The starting design is a 116-residue nanobody (VHH) modelled against a bacterial phosphoribosyl-AMP cyclohydrolase. Its residues are numbered sequentially along the chain, without an antibody scheme.

Target sequence: MENIKINNLKYDSNGLIPTVVQERETKEILMVAYSNKESLEMTIKNKFGYFWSRSKNKLWKKGETSGNLLKLFNIYTDCDNDTLIFEVELQGSAACHTGSRSCFFKKIEE

Starting design: EVQLVESGGGLVQAGGSLGLSCSASGLTFSSYSMGWYRQAPGKQREFVARINDSGYILYADTVKGRFTISRDNAKNTVYLQMNSLKPEDTAVYYCSSTRVGTERYWGQGTLVTVSS

Folding the sequences together gives this model.
């Protein structure tokens, strides 16, 4: 297992890194959001998914109000260190604010 | 020392039912997510069901509606009730426990054979 320090991640020009959230048991992709160094440090410290809101320009904890928390088991980066996977256990029924388990429920018609 | 011991496996006809149990020792049971995996000959181990420490349940799509997971924290035991069994459910069933900050633990497995 190759271990990468958070300081060695390749953040974009706005200090952000795209973060995929995956259910650890089924490998289902639940949602995608953005991390910065602060939110990633909070995620590692607290073992729950924190992200950076691009629209509100602030830290947020996923599920803080709804109870649909993302309990963090592992973090992986890709070969270029520019994307993250949070491997999580969803602590409720819905990762999406719409109420669905995954945010990826709209199929593109060809 | 953490030990997970499965029981209840056996031979059953297609369409039948079987109940598995897994007794846990050496851990604070109520703080762990408990689950079941299975491995058929020549196949990779696959997820079956999980009941977390808050009681939220997740099933694999292949067993949803037929299998029911439950736990009894007073007895340090997790159960898997399997109904409407099919030959493709034949596998060794493993109990598993996980908690953030600890390794995943496995039982030794119990064989379930579903004959057609």
């Amino acid at each position: 297992m190759e271990n990468i320090k958070i300081n060695n991640l390749k953040y974009d020009s706005n200090g952000l890194i795209p973060t995929v959230v995956q259910e650890r048991e089924t490998k289902e992709i639940l949602m995608v959001a953005y991390s910065n160094k602060e939110s990633l440090e909070m995620t590692i410290k607290n073992k729950f998914g924190y992200f950076w809101s691009r629209s509100k320009n602030k830290l947020w904890k996923k599920g803080e109000t709804s109870g649909n928390l993302l309990k963090l088991f592992n973090i992986y980066t890709d070969c270029d260190n520019d994307t993250l996977i949070f491997e999580v256990e969803l602590q409720g029924s819905a990762a999406c604010h719409t109420g669905s388990r995954s945010c990826f429920f709209k199929k593109i018609e060809e | 020392e953490v030990q997970l011991v499965e029981s209840g496996g056996g031979l059953v006809q297609a369409g039948g039912s079987l109940g598995l149990s897994c007794s846990a020792s050496g851990l604070t049971f109520s703080s762990y997510s408990m689950g079941w995996y299975r491995q058929a000959p020549g196949k990779q181990r696959e997820f079956v069901a999980r009941i977390n420490d808050s009681g939220y349940i997740l099933y694999a799509d292949t067993v949803k509606g037929r299998f029911t997971i439950s736990r009894d924290n007073a007895k340090n035991t997790v159960y898997l009730q399997m109904n409407s069994l099919k030959p493709e459910d034949t596998a060794v069933y493993y109990c598993s426990s996980t908690r953030v900050g600890t390794e995943r633990y496995w039982g030794q497995g119990t064989l379930v054979t579903v004959s057609s």

The nanobody sits against a highly charged patch of strands and loops. Its CDR2 supplies salt bridges, from Arg50 to the target's Glu23 and Glu89 and from Asp53 to the target's Lys71, while Tyr56 rests on target Gly92 and Leu58 on target Glu23 and Thr26. Ser33 in CDR1 hydrogen-bonds to target Glu89. In the framework, Tyr37 hydrogen-bonds to target Glu25, and Phe47 lies against Glu25 and Thr26. From CDR3, Thr98 hydrogen-bonds to target Arg24, Val100 touches target Lys47, Lys71 and Phe73, and Arg104 pairs with target Glu25.

All structures and effects on binding described here come from computation, not from experiment. Each candidate is built on, and compared with, the best design so far, called the incumbent.

## Candidate 1: T98V and R104H

These CDR3 edits are predicted to be severely damaging. Valine lacks the hydroxyl that Thr98 offers to the target's Arg24, and a shorter, mostly uncharged histidine is a poor substitute for Arg104 in the salt bridge to target Glu25. The variant finds no reliable placement, and either loss could be responsible. The starting design remains the incumbent.

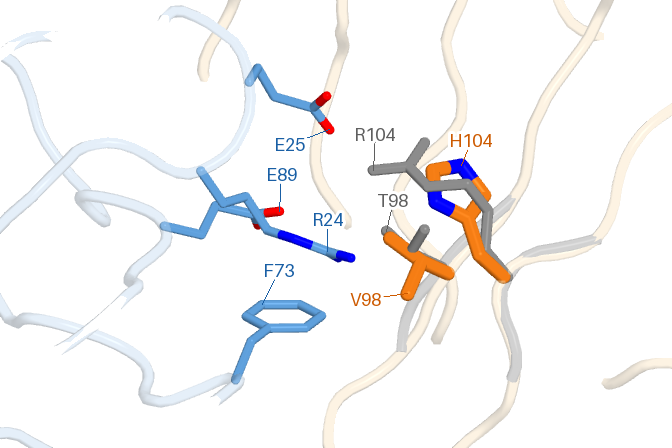
T98V and R104H laid onto the earlier pose near target Arg24 and Glu25, with old side chains gray, new ones orange and target residues blue. Only one of the repeated predictions is pictured each time, with dashes for its possible hydrogen bonds; a bond that most other predictions lack is treated as absent in the text.

## Candidate 2: D53K and Y56E

The predicted effect of this CDR2 pair is strongly negative. Lysine at 53 turns a salt bridge with the target's Lys71 into a potential repulsion, while glutamate at 56 replaces the ring resting on target Gly92. The charge reversal is a plausible cause, but the binding mode is too uncertain to tell. Neither edit is kept.

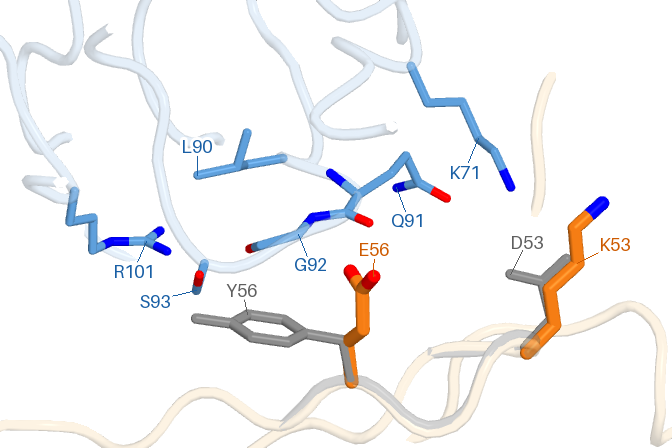
D53K and Y56E laid onto the earlier pose, with target Lys71, Gly92 and Arg101.

## Candidate 3: T98Q

T98Q in CDR3 is expected to help. Glutamine retains threonine's hydrogen bond and contact with the target's Arg24, and also reaches target Phe73. Its extra length seems to let a polar side chain cover more surface, although the binder's Leu58 loses touch with target Thr26. This design becomes the incumbent.

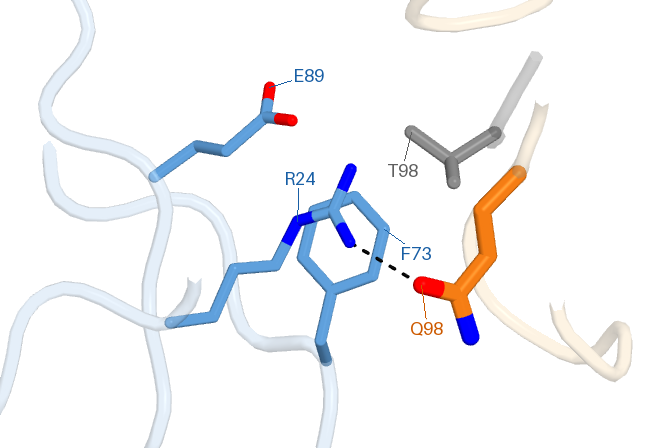
T98Q with target Arg24, Phe73 and Glu89.

## Candidate 4: Y56D and L58W

Together, these CDR2 edits are predicted to be highly deleterious. In the incumbent, Tyr56 lies along the target's Gln91 and Gly92, and Leu58 against target Glu23. Aspartate removes the ring from the first site, and tryptophan brings a much larger one to the second, where it may not fit. No dependable pose emerges, and the incumbent stands.

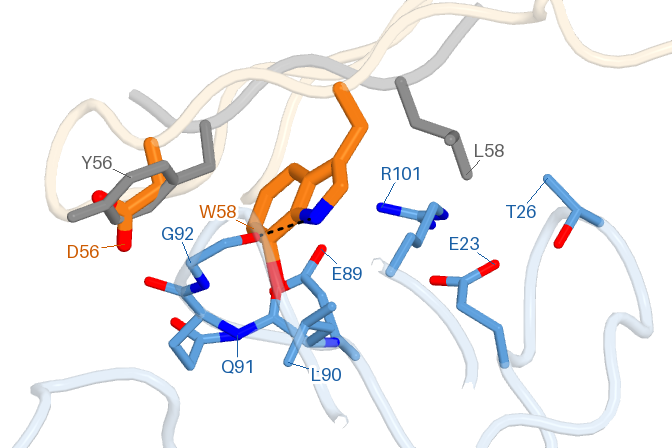
Y56D and L58W with target Glu23, Thr26, Gln91 and Gly92.

## Candidate 5: Y56D and L58V

This combination is predicted to be beneficial. Asp56 trades tyrosine's contacts for a salt bridge with the target's Arg101 and contact with target Leu90, despite lying near the acidic Glu23. Val58 touches target Thr26 as well as Glu23. Nearby, the binder's Asn52 gains hydrogen bonds to target Glu89 and the Leu90 backbone, and its Ser54 meets target Gln91. Binder Gln98 loses its close fit against target Arg24.

Only position 58 differs from candidate 4, so valine suits this setting far better than tryptophan, perhaps because it lets CDR2 settle against the target. How the gain divides between the two edits is unknown. Both enter the incumbent.

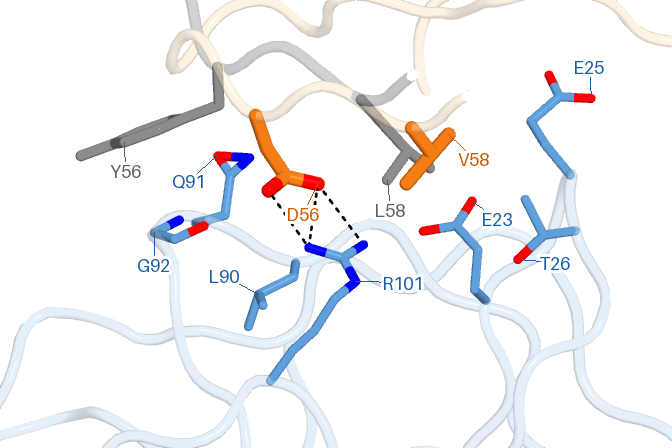
Y56D and L58V with target Glu23, Thr26, Leu90 and Arg101.

## Candidate 6: S33E and V58Y

S33E in CDR1 with V58Y in CDR2 is expected to hurt badly. Glutamate puts a negative charge where Ser33 hydrogen-bonds to the target's Glu89, and tyrosine adds bulk where Val58 meets target Glu23 and Thr26. Either could explain why the model cannot place the binder with confidence. Both are dropped.

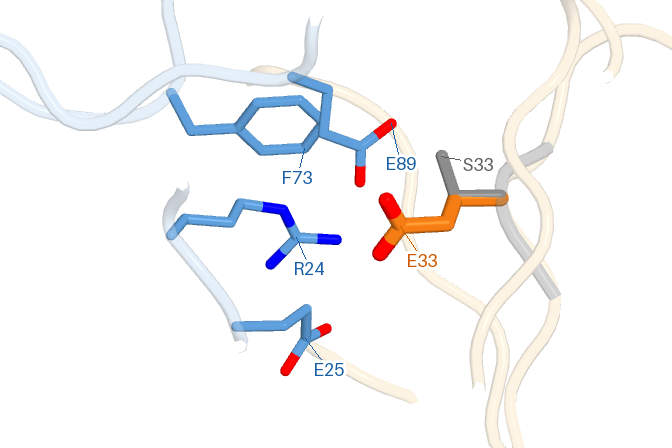
S33E laid onto the earlier pose, with target Arg24, Glu25 and Glu89.

## Candidate 7: N52T and V58L

A strongly negative effect is predicted for this CDR2 pair. Thr52 touches the target's Glu89 but loses asparagine's hydrogen bonds to that residue and to the Leu90 backbone. Leu58 keeps the same partners as valine. Elsewhere, binder Arg50 fits less closely against target Glu89, and binder Ser54 leaves target Gln91. The lost hydrogen bonds are the most visible cost, though leucine may contribute. The incumbent is unchanged.

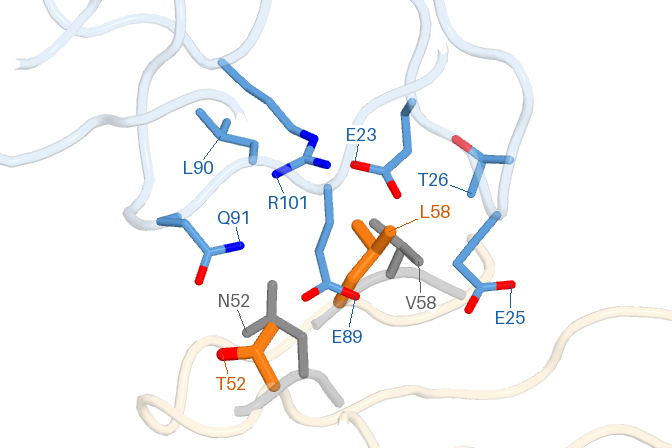
N52T and V58L with target Glu23, Thr26, Glu89 and Leu90.

## Candidate 8: V100T

V100T in CDR3 is predicted to be neutral. Threonine has nearly the shape of valine and touches the same target residues, Lys47, Lys71 and Phe73. Shape may matter more here than a fully nonpolar surface. With nothing gained, the incumbent keeps Val100.

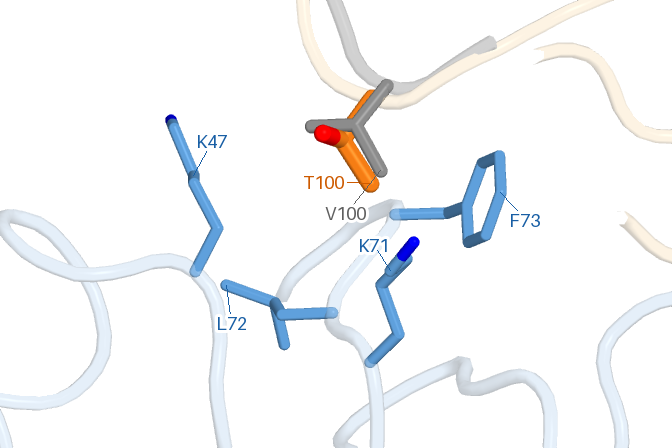
V100T with target Lys47, Lys71 and Phe73.

## Candidate 9: D53P and D56F

These CDR2 edits are predicted to be very harmful. They remove the salt bridges from Asp53 to the target's Lys71 and from Asp56 to its Arg101. Proline also constrains the loop backbone, and phenylalanine adds bulk. The variant has no trustworthy pose from which to separate these effects, and it is set aside.

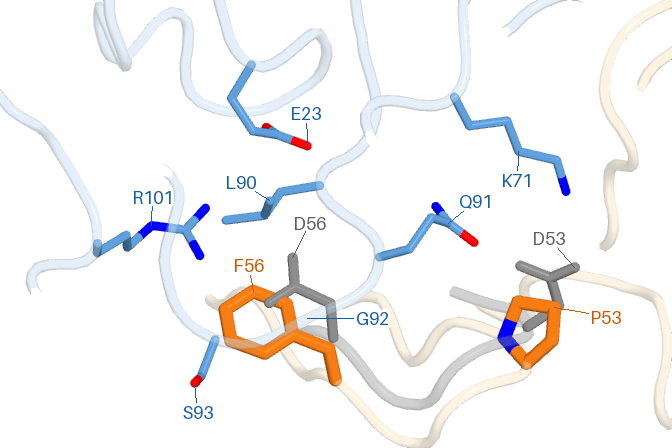
D53P and D56F with target Lys71, Leu90 and Arg101.

## Candidate 10: R99Y

R99Y in CDR3 is expected to hurt. Arginine and tyrosine both only graze the target's Phe73, so local contacts do not explain the result. Farther off, binder Asn52 loses its hydrogen bond to target Glu89 and binder Asp53 is no longer close to that acid, which suggests a small shift in the pose. Arg99 stays.

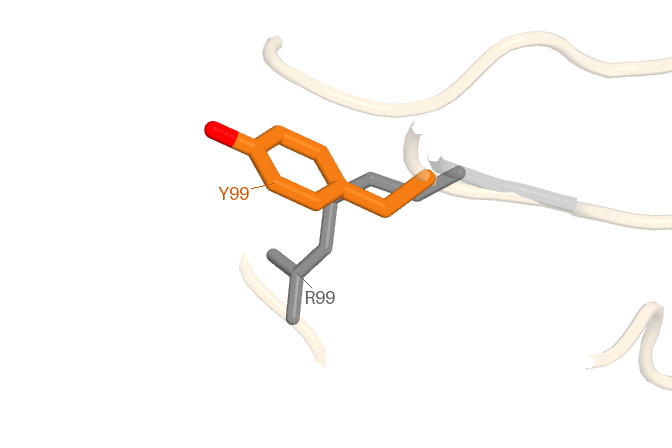
R99Y, with no target residue close enough to be drawn.

## Candidate 11: N52D and R104G

Combining N52D in CDR2 with R104G in CDR3 is predicted to be severely deleterious. Aspartate cannot donate hydrogen bonds as Asn52 does to the target's Glu89 and Leu90 backbone, and it places one acid beside another. Glycine removes the salt bridge from Arg104 to target Glu25. The placement becomes unreliable, with neither edit singled out, and the incumbent holds.

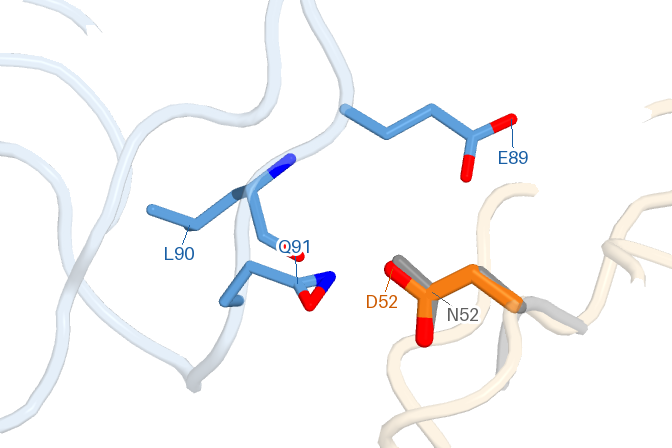
N52D laid onto the earlier pose, with target Glu89, Leu90 and Gln91.

## Candidate 12: S33R

For S33R in CDR1, the predicted effect is large and negative. Arginine might seem a natural partner for the target's Glu89, yet replacing the small hydrogen-bonding serine leaves no convincing binding mode. Glutamate here, albeit alongside another edit, also fared badly, so room may matter more than charge. Ser33 is retained.

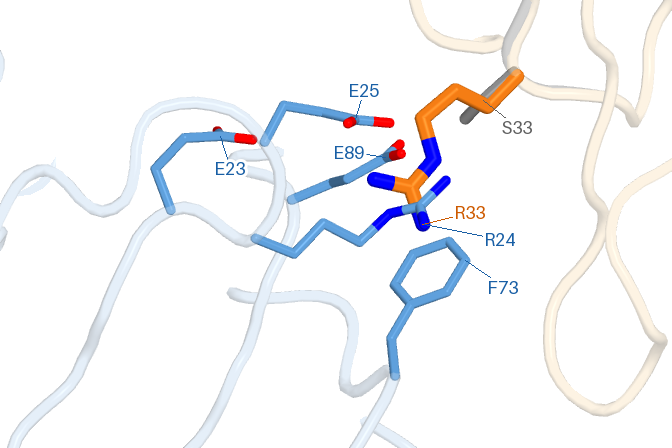
S33R laid onto the earlier pose, with target Glu23, Glu25 and Glu89.

## Candidate 13: N52K and V58Y

This pair in CDR2 is predicted to be highly damaging. Lysine could complement the target's Glu89, but may be too long to reproduce the hydrogen bonds of Asn52 to that residue and the Leu90 backbone. Tyrosine again enlarges the side chain facing target Glu23 and Thr26. The pose is too uncertain to assign blame, and neither edit is adopted.

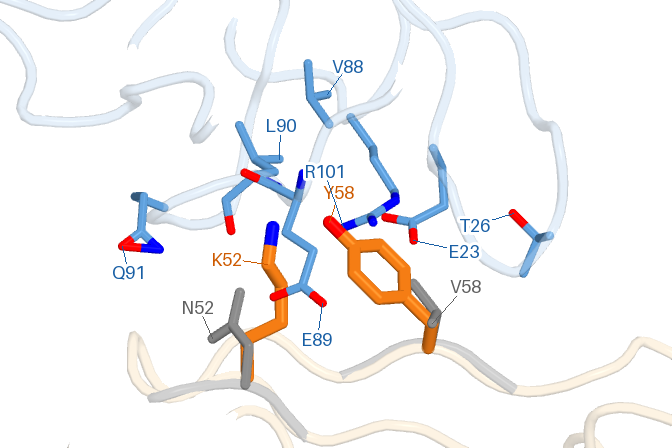
N52K and V58Y laid onto the earlier pose, with target Glu23, Thr26, Glu89 and Leu90.

## Candidate 14: V58T

V58T in CDR2 is expected to hurt greatly. Threonine swaps a methyl group for a hydroxyl where Val58 meets the target's Glu23 and Thr26, and the binder no longer docks convincingly. Since size hardly changes, this site appears to need a nonpolar surface, unlike binder position 100, which tolerates the same swap. Val58 stays.

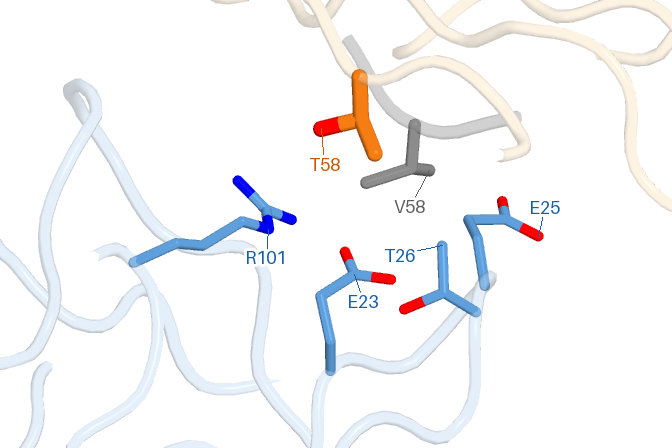
V58T with target Glu23, Glu25 and Thr26.

## Candidate 15: D56V and I57D

These neighbouring CDR2 edits are predicted to be advantageous. Val56 gives up aspartate's salt bridge to the target's Arg101 and its contact with Leu90, but avoids the like charge of Glu23 and lies against Gln91 and Gly92. Ile57 only brushed target Arg101, and Asp57 has no lasting partner. Binder Ser54 gains a hydrogen bond to target Gln91, and binder Arg50 is no longer close to target Arg101, while binder Asn52 loses its bond to target Glu89.

Less charge repulsion and a better fit along the target loop may outweigh the losses, but neither edit can be credited alone. Both pass into the incumbent.

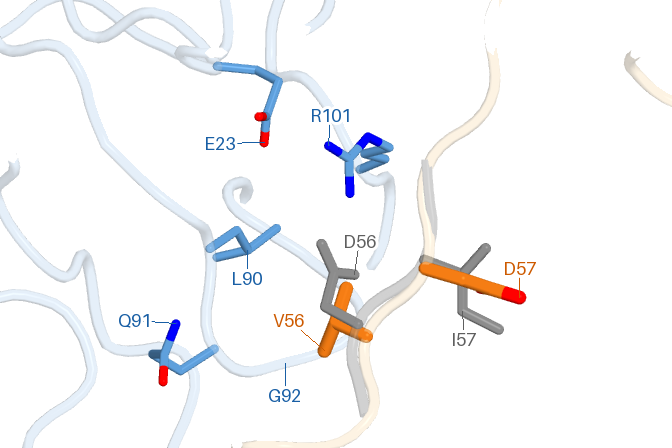
D56V and I57D with target Gln91, Gly92 and Arg101.

## Candidate 16: N52T

On its own, N52T in CDR2 is predicted to be harmful. Threonine touches the target's Glu89 but loses asparagine's hydrogen bond to the Leu90 backbone, and binder Ser54 fits less closely against target Gln91. This echoes candidate 7 and suggests that the amide helps hold CDR2 against the target. The incumbent keeps Asn52.

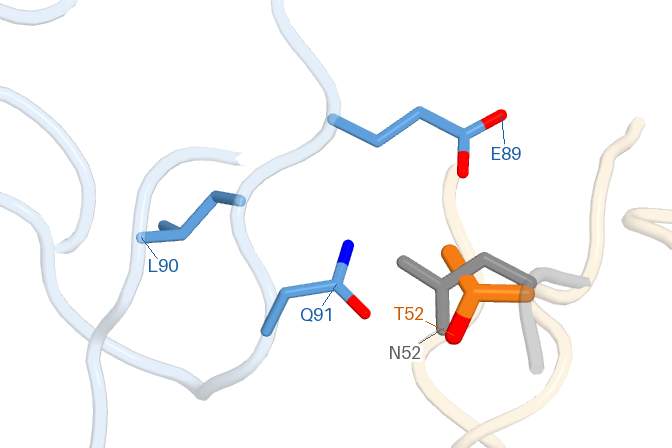
N52T with target Glu89, Leu90 and Gln91.

## Candidate 17: D53N and V56Y

The predicted effect of these CDR2 edits is sharply negative. Uncharged Asn53 loses the salt bridge to the target's Lys71 and only skims Lys71 and Gln91. Tyr56 extends valine's contacts to target Ser93, but binder Asn52 loses its bond to the target's Leu90 backbone and binder Ser54 disengages from Gln91. The missing charge, the larger ring or both may displace the loop. Neither edit is kept.

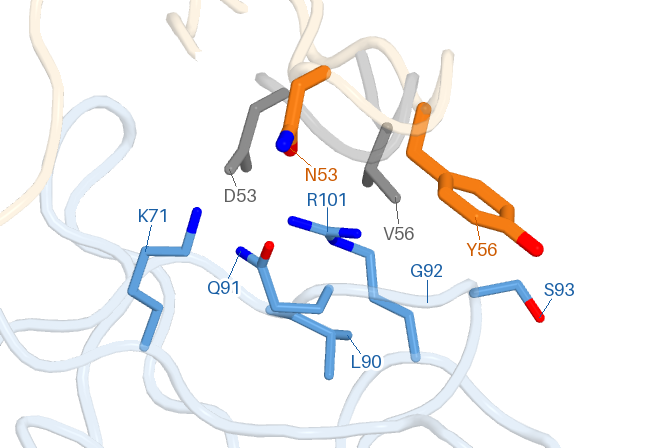
D53N and V56Y with target Lys71, Gln91, Gly92 and Ser93.

## What the predictions favor

The best design overall is candidate 15, which differs from the start by Y56V, I57D, L58V and T98Q. It is predicted to bind far better than the starting design, with a confidently modelled interface.

Final design: EVQLVESGGGLVQAGGSLGLSCSASGLTFSSYSMGWYRQAPGKQREFVARINDSGVDVYADTVKGRFTISRDNAKNTVYLQMNSLKPEDTAVYYCSSQRVGTERYWGQGTLVTVSS

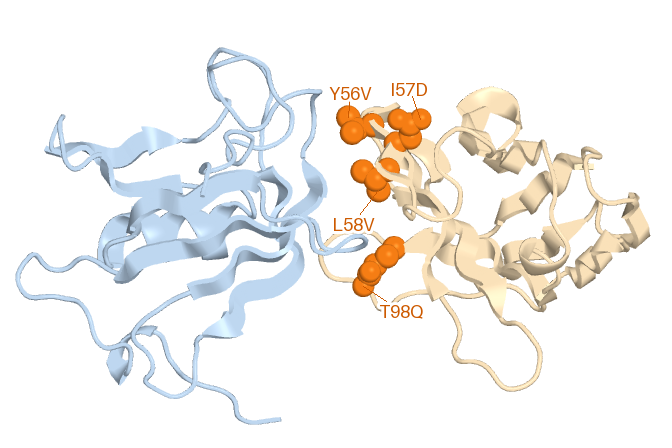
The final complex, with the target pale blue, the binder pale orange and side chains that differ from the start as orange spheres.

The predictions favor a binder that meets the target's acids with well-placed donors and positive charges: a small Ser33 for Glu89, Arg50 for Glu23 and Glu89, and Tyr37 and Arg104 for Glu25, with Phe47 alongside. Binder Arg50, Tyr37 and Phe47 were never varied, and Arg104 only in pairs, so their importance is inferred largely from contacts.

In CDR2, the favored residues are Asn52 for the target's Leu90 backbone, an acidic Asp53 for its Lys71, and Ser54 for its Gln91. Every candidate that replaces Asp53 fares much worse, though each carries a second edit. Binder position 58 appears to need a compact nonpolar side chain against target Glu23 and Thr26. Position 56 is more permissive, with aspartate and valine each appearing in an improvement, and the best design pairs Val56 with Asp57.

In CDR3, the predictions favor glutamine at 98, long enough to span target Arg24 and Phe73, and a small branched residue, valine or threonine, at 100. They argue against long charged side chains at binder position 33, replacing Asn52 or Asp53, tyrosine at 99, and aromatic or polar residues at 58.